# Designing a helical minibinder against a bacterial cupin

The target is a bacterial cupin domain-containing protein, and the sequence here may be just one domain of it.

Target sequence: MTAILDLKATLAKMPMMQGRRPESTEAERKATGAFVTLTPYRDGNIYSAKFAGRAAWERHPNGDELVQIIDGTTSVDLIVDGKIETHELTAGMTVVVPQGAWHRFHAPDGVSLITATPRPTEHLTVDVDDPRTLSDCDRSANSEEKVR

Starting binder, a 92-residue minibinder: PVELRDKYVEKAKAAKTKEELVELMKEAYREIMRAFAEEGYEDWTPEQQHAFALNAAQQVAMQRKELYGGKTSEEIFEETRKLAKRLYAELQ

The predicted pose of the binder on its target:
Amino acid sequence: MTAILDLKATLAKMPMMQGRRPESTEAERKATGAFVTLTPYRDGNIYSAKFAGRAAWERHPNGDELVQIIDGTTSVDLIVDGKIETHELTAGMTVVVPQGAWHRFHAPDGVSLITATPRPTEHLTVDVDDPRTLSDCDRSANSEEKVR
Amino acid sequence: PVELRDKYVEKAKAAKTKEELVELMKEAYREIMRAFAEEGYEDWTPEQQHAFALNAAQQVAMQRKELYGGKTSEEIFEETRKLAKRLYAELQ
């Protein structure tokens, strides 16, 4: 069956999660209605999300992630070639997050976006400046990879 | 709890002062926490229940962001976190 997605209509009906923090859990995010699985796509899904605040570091070990900004603004931090890069994104811009790259979004004034995201996701639940400073034990204790 | 969040978000649209908005945030937080206690959300920890109620208060606050006098979104988020922390302590 062909998936036809009206992203404008979908995002317009979604609430925005306000005050998102890196410590926010999957249960908290699901309860907002601001993070929606739209349709299966390759080894993952197409998602929509609408939030204001700070996301935690996450990575996708099985593939690249496409993130398309539909409305609002966000910065994205990515770790590429051992360096943290920061980019500012506005409506109409796309970032392709390389497979396995740690990244996080920061949108204090709100962003609406869609993604094509491969499963699984390793999503931290702790606020750290650099996820590479966590030991394997601390990282496992502070992530929710299996939730998605 | 979602229905209560949506109720108070709608009420927030009519707030005319920050003081009115803060009272709506307090009511939203307290009513949601009461609903969690009454409905027996066994799979949610007290901390998760607090986080949900806090997010509802954040959504109420952001309905009338301008009532905060030029504060940034992050400043409003932090004020609301402090308020909710105090309300959580009062329920203990």
């Amino acid at each position: 069956m062909t998936a036809i997605l009206d992203l404008k209509a979908t995002l317009a009906k979604m609430p925005m999660m306000q005050g998102r923090r890196p410590e926010s859990t999957e249960a908290e995010r699901k309860a907002t209605g601001a993070f929606v699985t739209l349709t299966p796509y390759r080894d993952g899904n197409i998602y929509s999300a609408k939030f204001a605040g700070r996301a935690a570091w996450e990575r996708h070990p099985n593939g690249d992630e496409l993130v398309q900004i539909i409305d609002g603004t966000t910065s994205v931090d990515l770790i590429v070639d051992g360096k943290i890069e920061t980019h500012e994104l506005t409506a109409g811009m796309t970032v392709v997050v390389p497979q396995g790259a740690w990244h996080r979004f920061h949108a204090p004034d709100g962003v609406s976006l869609i993604t094509a995201t491969p499963r699984p996701t390793e999503h931290l639940t702790v606020d750290v400046d650099d996820p590479r400073t966590l030991s394997d034990c601390d990282r496992s204790a502070n992530s929710e990879e299996k939730v998605r | 709890p979602v229905e209560l969040r949506d109720k108070y978000v709608e009420k927030a649209k009519a707030a005319k002062t920050k003081e009115e908005l803060v009272e709506l945030m307090k009511e939203a937080y307290r009513e949601i926490m009461r609903a969690f206690a009454e409905e027996g959300y066994e799979d949610w920890t007290p901390e998760q229940q607090h986080a949900f109620a806090l997010n509802a208060a954040q959504q109420v606050a952001m309905q009338r962001k301008e009532l905060y006098g030029g504060k940034t979104s992050e400043e409003i988020f932090e004020e609301t976190r402090k308020l909710a922390k105090r309300l959580y302590a009062e329920l203990q």

The site combines a target loop (P15 through G19, plus R21), a helical patch (A27, E28, A31, T32), strand residues (A52, G53, R54, H106) and another loop (P108, D109). The binder meets it mainly with helices 3 and 4.

Every structure and every effect on binding here is a computational prediction, not an experimental measurement. Each round mutates the reference, the best design so far, and is compared with it.

## Around target Q18, P108 and R21

Round 1 is Q58->G, which removes a helix 3 side chain that rests against target Q18. The variant ranks far lower, with no reliable binding pose. Glycine offers nothing to pack with and tends to loosen helices, and either effect could be responsible.

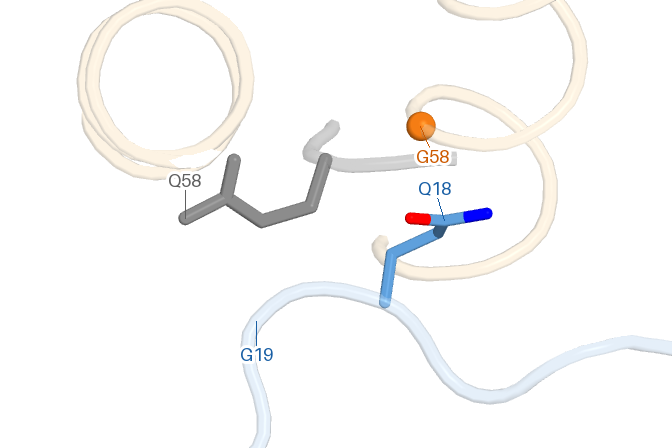
Q58->G beside target Q18 and G19, with the old side chain in gray, the new one in orange and target residues in blue. The close-ups each come from a single predicted structure, whose polar contacts are dashed; the text goes by what most predictions agree on, which may be fewer bonds.

In round 2, E74->Q changes a helix 4 glutamate lying against target P108. This is predicted to diminish binding sharply, and the complex cannot be modelled with confidence. Glutamine keeps the shape but drops the charge, which suggests that an acid matters here, near target R54 and H106.

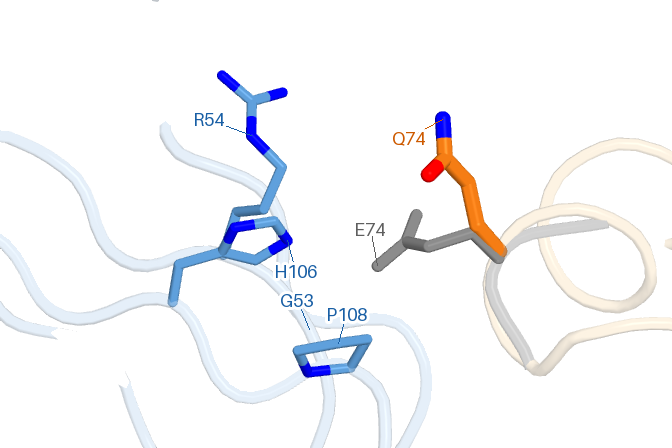
E74->Q, overlaid on the earlier design's pose, with target G53, R54, H106 and P108.

Round 3 makes R81->Y in helix 4, where the arginine touches target R21 and brings two positive charges together. The variant is expected to be a stronger binder and becomes the reference. Y81 still packs against target R21, presumably without the repulsion. Binder E78 now forms a salt bridge with that arginine and binder E74 hydrogen-bonds to target H106, while binder S73 loses its bond to the target P108 backbone.

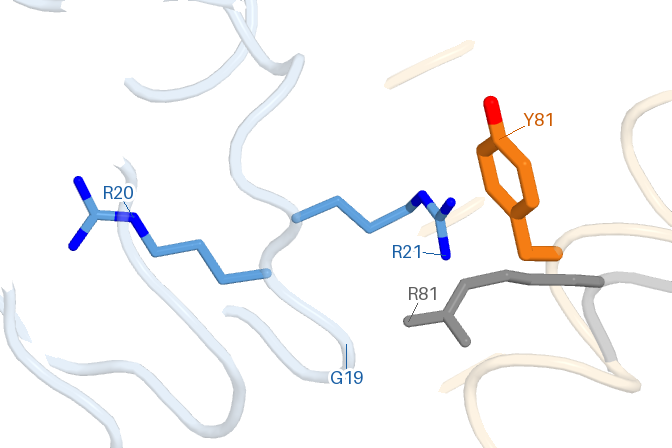
R81->Y with target G19, R20 and R21.

F77->N, in round 4, replaces a helix 4 ring that covers target Q18, G19 and A52. It ranks lower. The asparagine keeps contact with target Q18 and G19, even hydrogen-bonding to Q18, but no longer reaches A52. That bond apparently cannot replace the broad face of the ring.

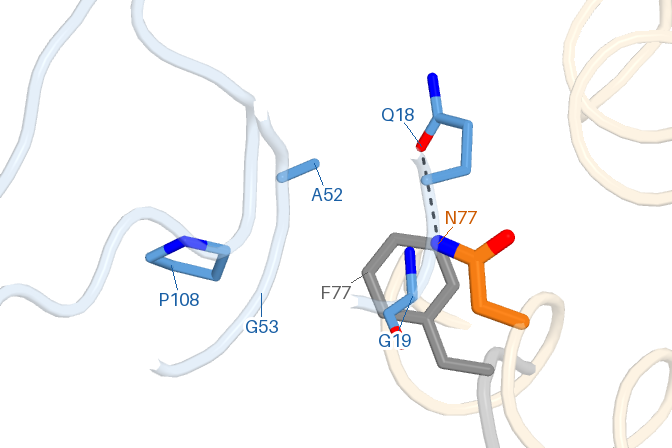
F77->N with target Q18, G19, A52, G53 and P108.

## Helices 3 and 4 across the site

Round 5 combines E47->Q/E74->K. Binder E47, in helix 3, only grazes target E28, whereas E74 bonds to target H106 and leans on P108. The pair is predicted to bind much more weakly, and no convincing pose emerges. A positive charge near target R54 is a plausible cause, in line with round 2, but the two mutations are not separated.

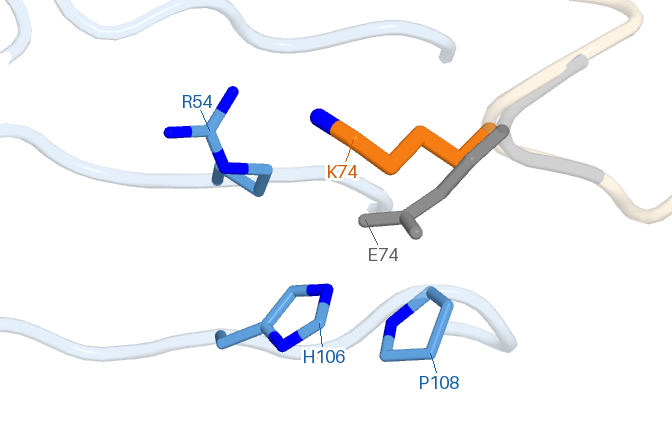
E74->K, superposed on the earlier design's pose, with target R54, H106 and P108.

Round 6 tries N55->Y. This helix 3 asparagine sits against target M17 and T32 and hydrogen-bonds to the backbone of target Q18. The variant ranks far lower and has no dependable pose. Tyrosine is probably too large for the space and cannot reproduce the short amide's bond.

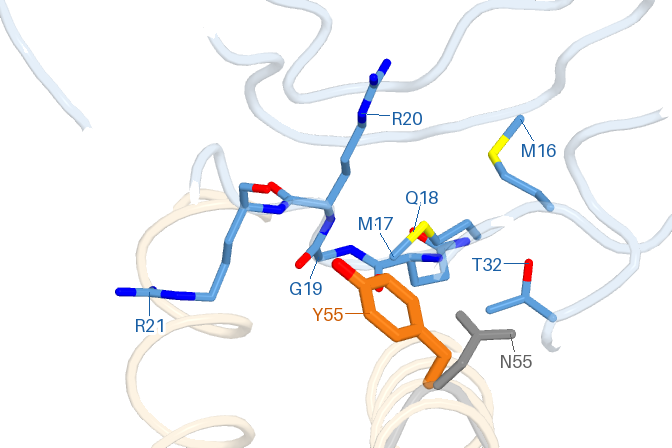
N55->Y, placed on the earlier design's pose, with target M16 through R21 and T32.

In round 7, S73->F replaces a helix 4 serine that hydrogen-bonds to target D109. A much weaker binder is expected, and its placement on the target is uncertain. The mutation removes the hydroxyl and likely forces a bulky, nonpolar ring against an acidic loop.

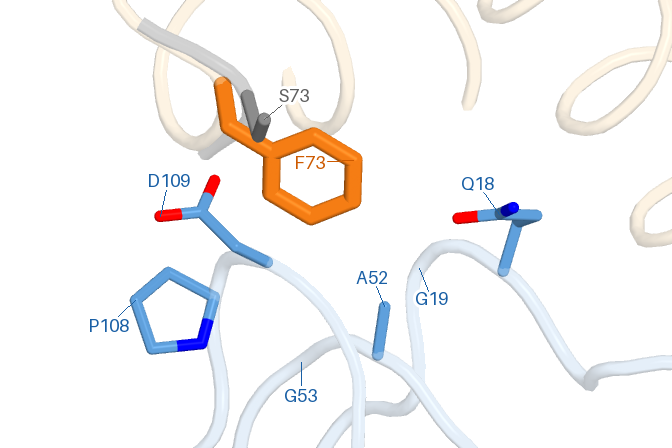
S73->F, overlaid on the earlier design's pose, with target Q18, G19, A52, G53, P108 and D109.

Round 8 is E74->V, at the glutamate that contacts target H106 and P108. It ranks lower. Valine cannot bond to H106 and only brushes P108. Elsewhere, binder F52 gains contact with target A31, but binder Q48 leaves target A27 and binder Q59 loses its bond to the target M16 backbone. Losing the acid again seems costly, though the contacts do not explain why valine fares less badly than glutamine.

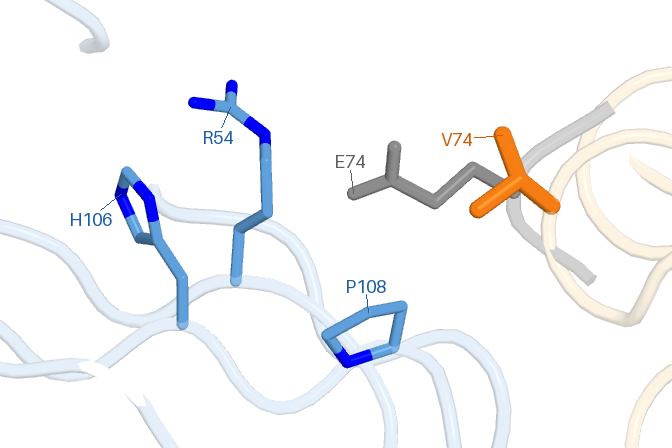
E74->V with target R54, H106 and P108.

Round 9 pairs V22->I/E74->D. Binder V22, in helix 2, has no persistent target contact, while E74 still meets target H106 and P108. Together they are predicted to boost binding, and both enter the reference. I22 also makes no lasting contact, and D74 keeps the H106 bond while letting go of P108. Binder S73 now packs on target P108 and bonds to its backbone again, and binder F77 reaches target G53. The shorter acid may let helix 4 settle closer, but neither mutation is tested alone.

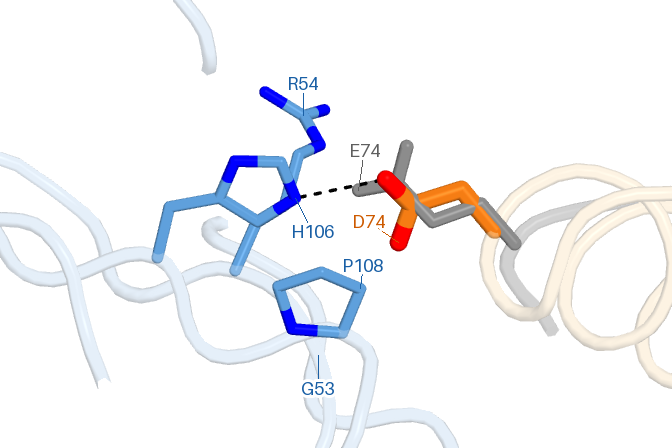
E74->D with target G53, R54, H106 and P108.

## Helix 3 along the target P15 to G19 loop

In round 10, Q59->M changes a residue that hydrogen-bonds to the target M16 backbone and touches target Q18. The variant is predicted to bind more tightly and takes over as the reference. Methionine gives up the bond but packs against both target P15 and Q18. A flexible, nonpolar chain seems to suit the proline ring, and an exposed hydrogen bond may be worth little when water can replace it.

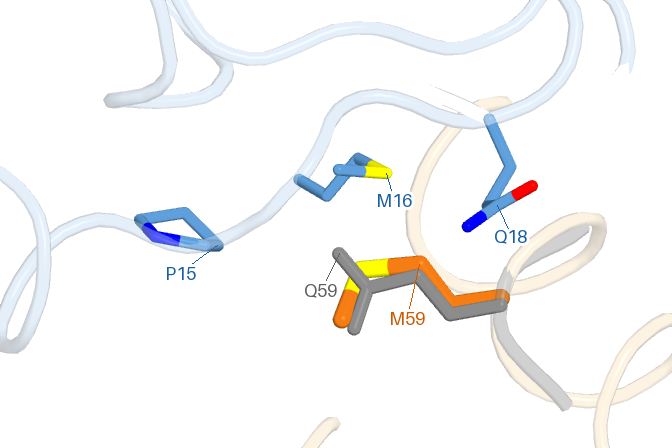
Q59->M with target P15, M16 and Q18.

Round 11 makes the neighbouring mutation Q58->M, at the glutamine resting on target Q18. The ranking is essentially unchanged, so the reference keeps Q58. M58 touches target Q18 and G19, and binder N55 gains a bond to the target M16 backbone. However, binder M59 leaves target Q18, and binder S73 loses its bond to target D109. Taken with the glycine result, this suggests that position 58 needs some bulk but not necessarily an amide.

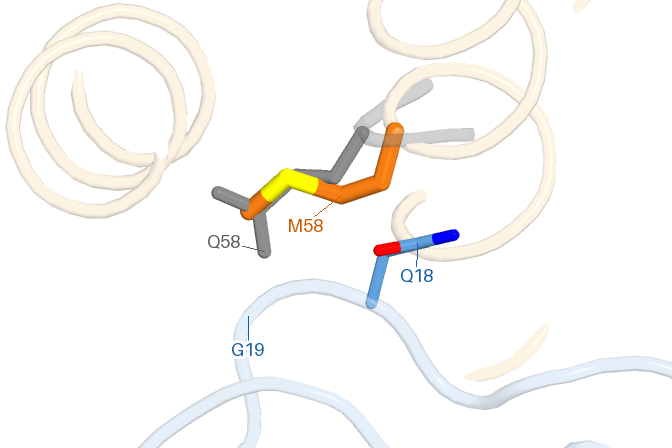
Q58->M with target Q18 and G19.

Round 12 tests M62->Q, further along helix 3 and also against target Q18. This is expected to be a weaker binder. Glutamine keeps the contact, binder N55 bonds to the target M16 backbone, and binder T72 meets target P108 and D109. Meanwhile binder M59 slips off target Q18 and binder S73 off target P108. A nonpolar side chain may hold this arrangement together better than a polar one of similar length.

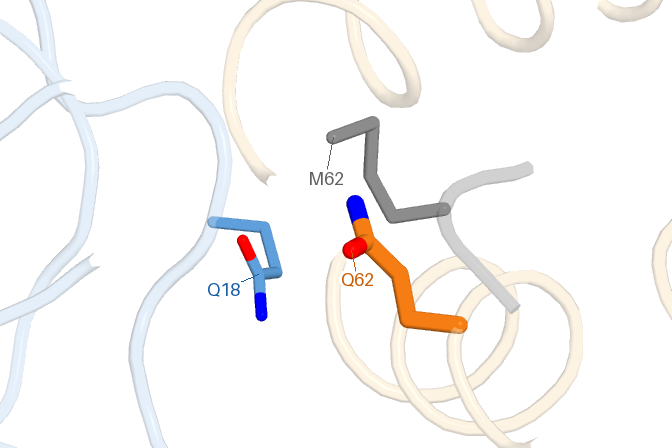
M62->Q with target Q18.

## The target's helical patch and the ground between its loops

A51->L, in round 13, enlarges a helix 3 alanine that lies against target E28. It ranks far lower. Leucine still touches E28, and binder Q48 loses target A27, yet binder R5, F52 and Q58 gain contacts with target T32, A31 and G19, respectively. The contacts alone do not explain so large a drop. Extra nonpolar bulk against a charged residue may disturb how the helix sits.

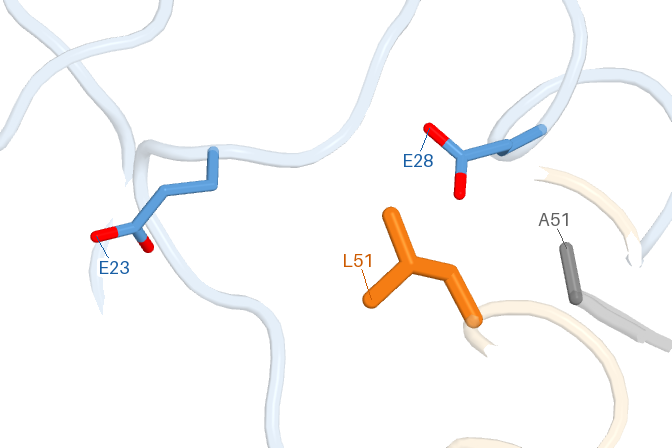
A51->L with target E23 and E28.

Round 14 is E78->L, at the helix 4 glutamate that forms a salt bridge with target R21. Binding is predicted to diminish greatly. Leucine hardly reaches the arginine and cannot offset its charge, so the lost bridge is the likely cause.

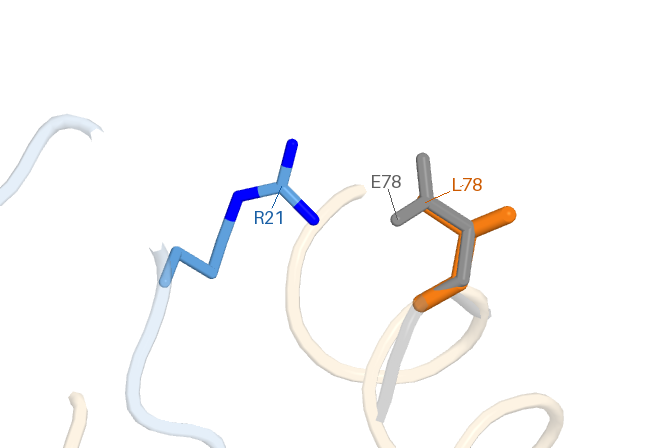
E78->L with target R21.

In round 15, Q48->Y replaces a helix 3 glutamine lying over target A27 and A31. The variant is predicted to bind far more weakly. Tyrosine keeps both contacts and adds target K30, but binder W44, in a loop, loses target A31. The ring may crowd out the tryptophan, so touching more of the target need not mean a better fit.

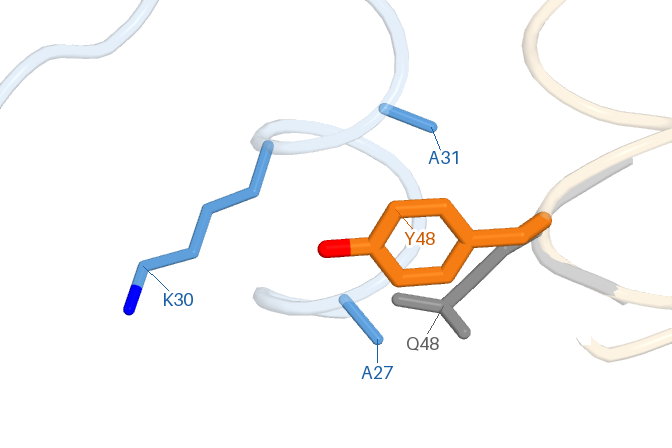
Q48->Y with target A27, K30 and A31.

Round 16 combines Q48->N/F77->E. Binder Q48 covers target A27 and A31, and binder F77 spans target Q18, G19, A52 and G53. The pair ranks far lower, without a trustworthy pose. Burying a charge where the ring sat is probably unfavorable, though the shorter side chain at 48 could also contribute.

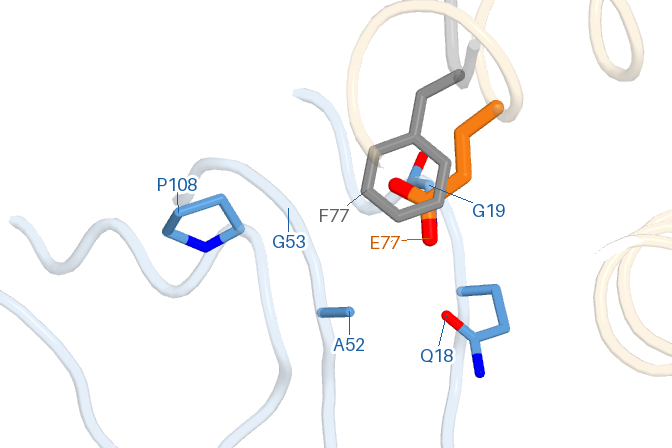
F77->E, superposed on the earlier design's pose, with target Q18, G19, A52, G53 and P108.

Round 17 reverses a charge with E47->K, where the glutamate just brushes target E28. Predicted binding stays about level, and the reference is retained. Lysine likewise only grazes E28 and forms no salt bridge, while binder M59 loses target Q18 and binder S73 its bond to target D109. Position 47 appears too peripheral for charge to matter much, which points toward E74->K as the more damaging mutation in round 5.

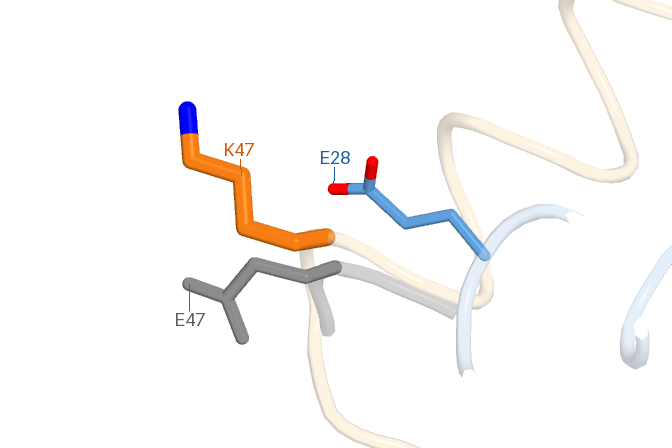
E47->K with target E28.

Round 18 tries F77->L, at the ring spanning target Q18, G19, A52 and G53. A far weaker binder is expected. Leucine makes only glancing contact with Q18 and G19 and misses the strand. Binder N55 gains a bond to the target M16 backbone, but binder M59 leaves target Q18, binder K65 loses its salt bridge to target D109, and binder S73 loses its bond to target P108. Since asparagine also falls short, the ring's size and flatness seem to matter beyond its nonpolar character.

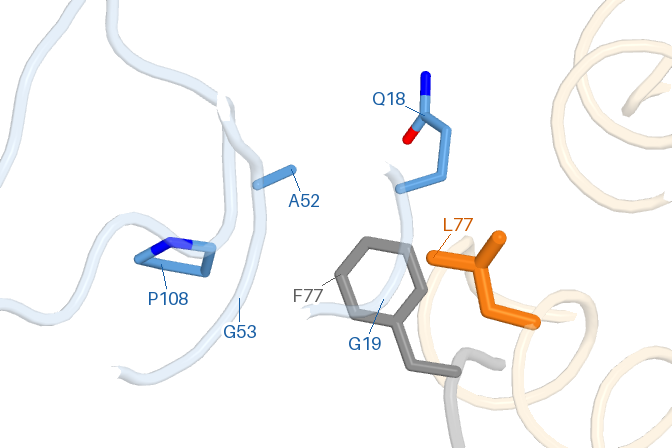
F77->L with target Q18, G19, A52, G53 and P108.

## What this target wants from a binder

The best design is the round 10 reference, carrying V22->I/Q59->M/E74->D/R81->Y. It ranks far higher than the start, and its interface is predicted with confidence.

Final binder: PVELRDKYVEKAKAAKTKEELIELMKEAYREIMRAFAEEGYEDWTPEQQHAFALNAAQMVAMQRKELYGGKTSDEIFEETYKLAKRLYAELQ

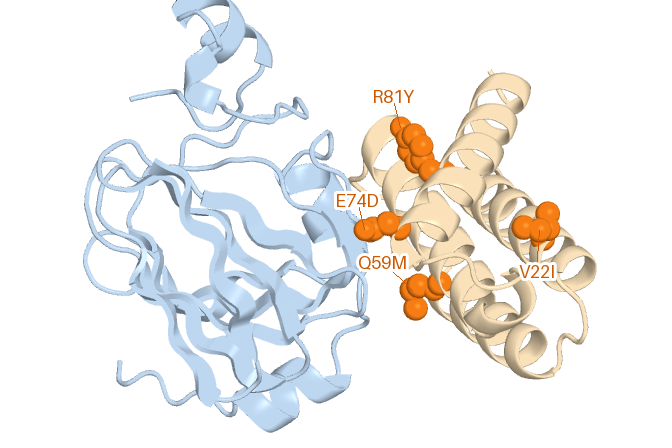
The whole final complex, with the target in pale blue, the binder in pale orange and side chains that differ from the start as orange spheres.

On binder helix 4, the predictions favor phenylalanine at 77, spread over target Q18, G19, A52 and G53, and a small hydrogen-bonding serine at 73 beside target P108 and D109. They favor an acid at 74 facing target H106, with aspartate doing best in the company of I22. Target R21 is best met by an acid at 78 and a neutral tyrosine at 81.

On binder helix 3, they favor a compact asparagine at 55 bonding to the target Q18 backbone, glutamine or methionine at 58, and methionines at 59 and 62 against the loop bearing target P15 and Q18. The target's helical patch suits alanine at 51 and glutamine at 48, leaving room for binder W44. Position 47 tolerates either charge. Binder K65 pairs with target D109 and binder R5 touches target P15, but neither is tested.

The predictions argue against added bulk at 48, 51, 55 or 73, glycine at 58, a polar replacement at 62, and loss of the ring at 77. They also disfavor removing the acids at 74 and 78 or keeping a positive charge at 81, next to target R21.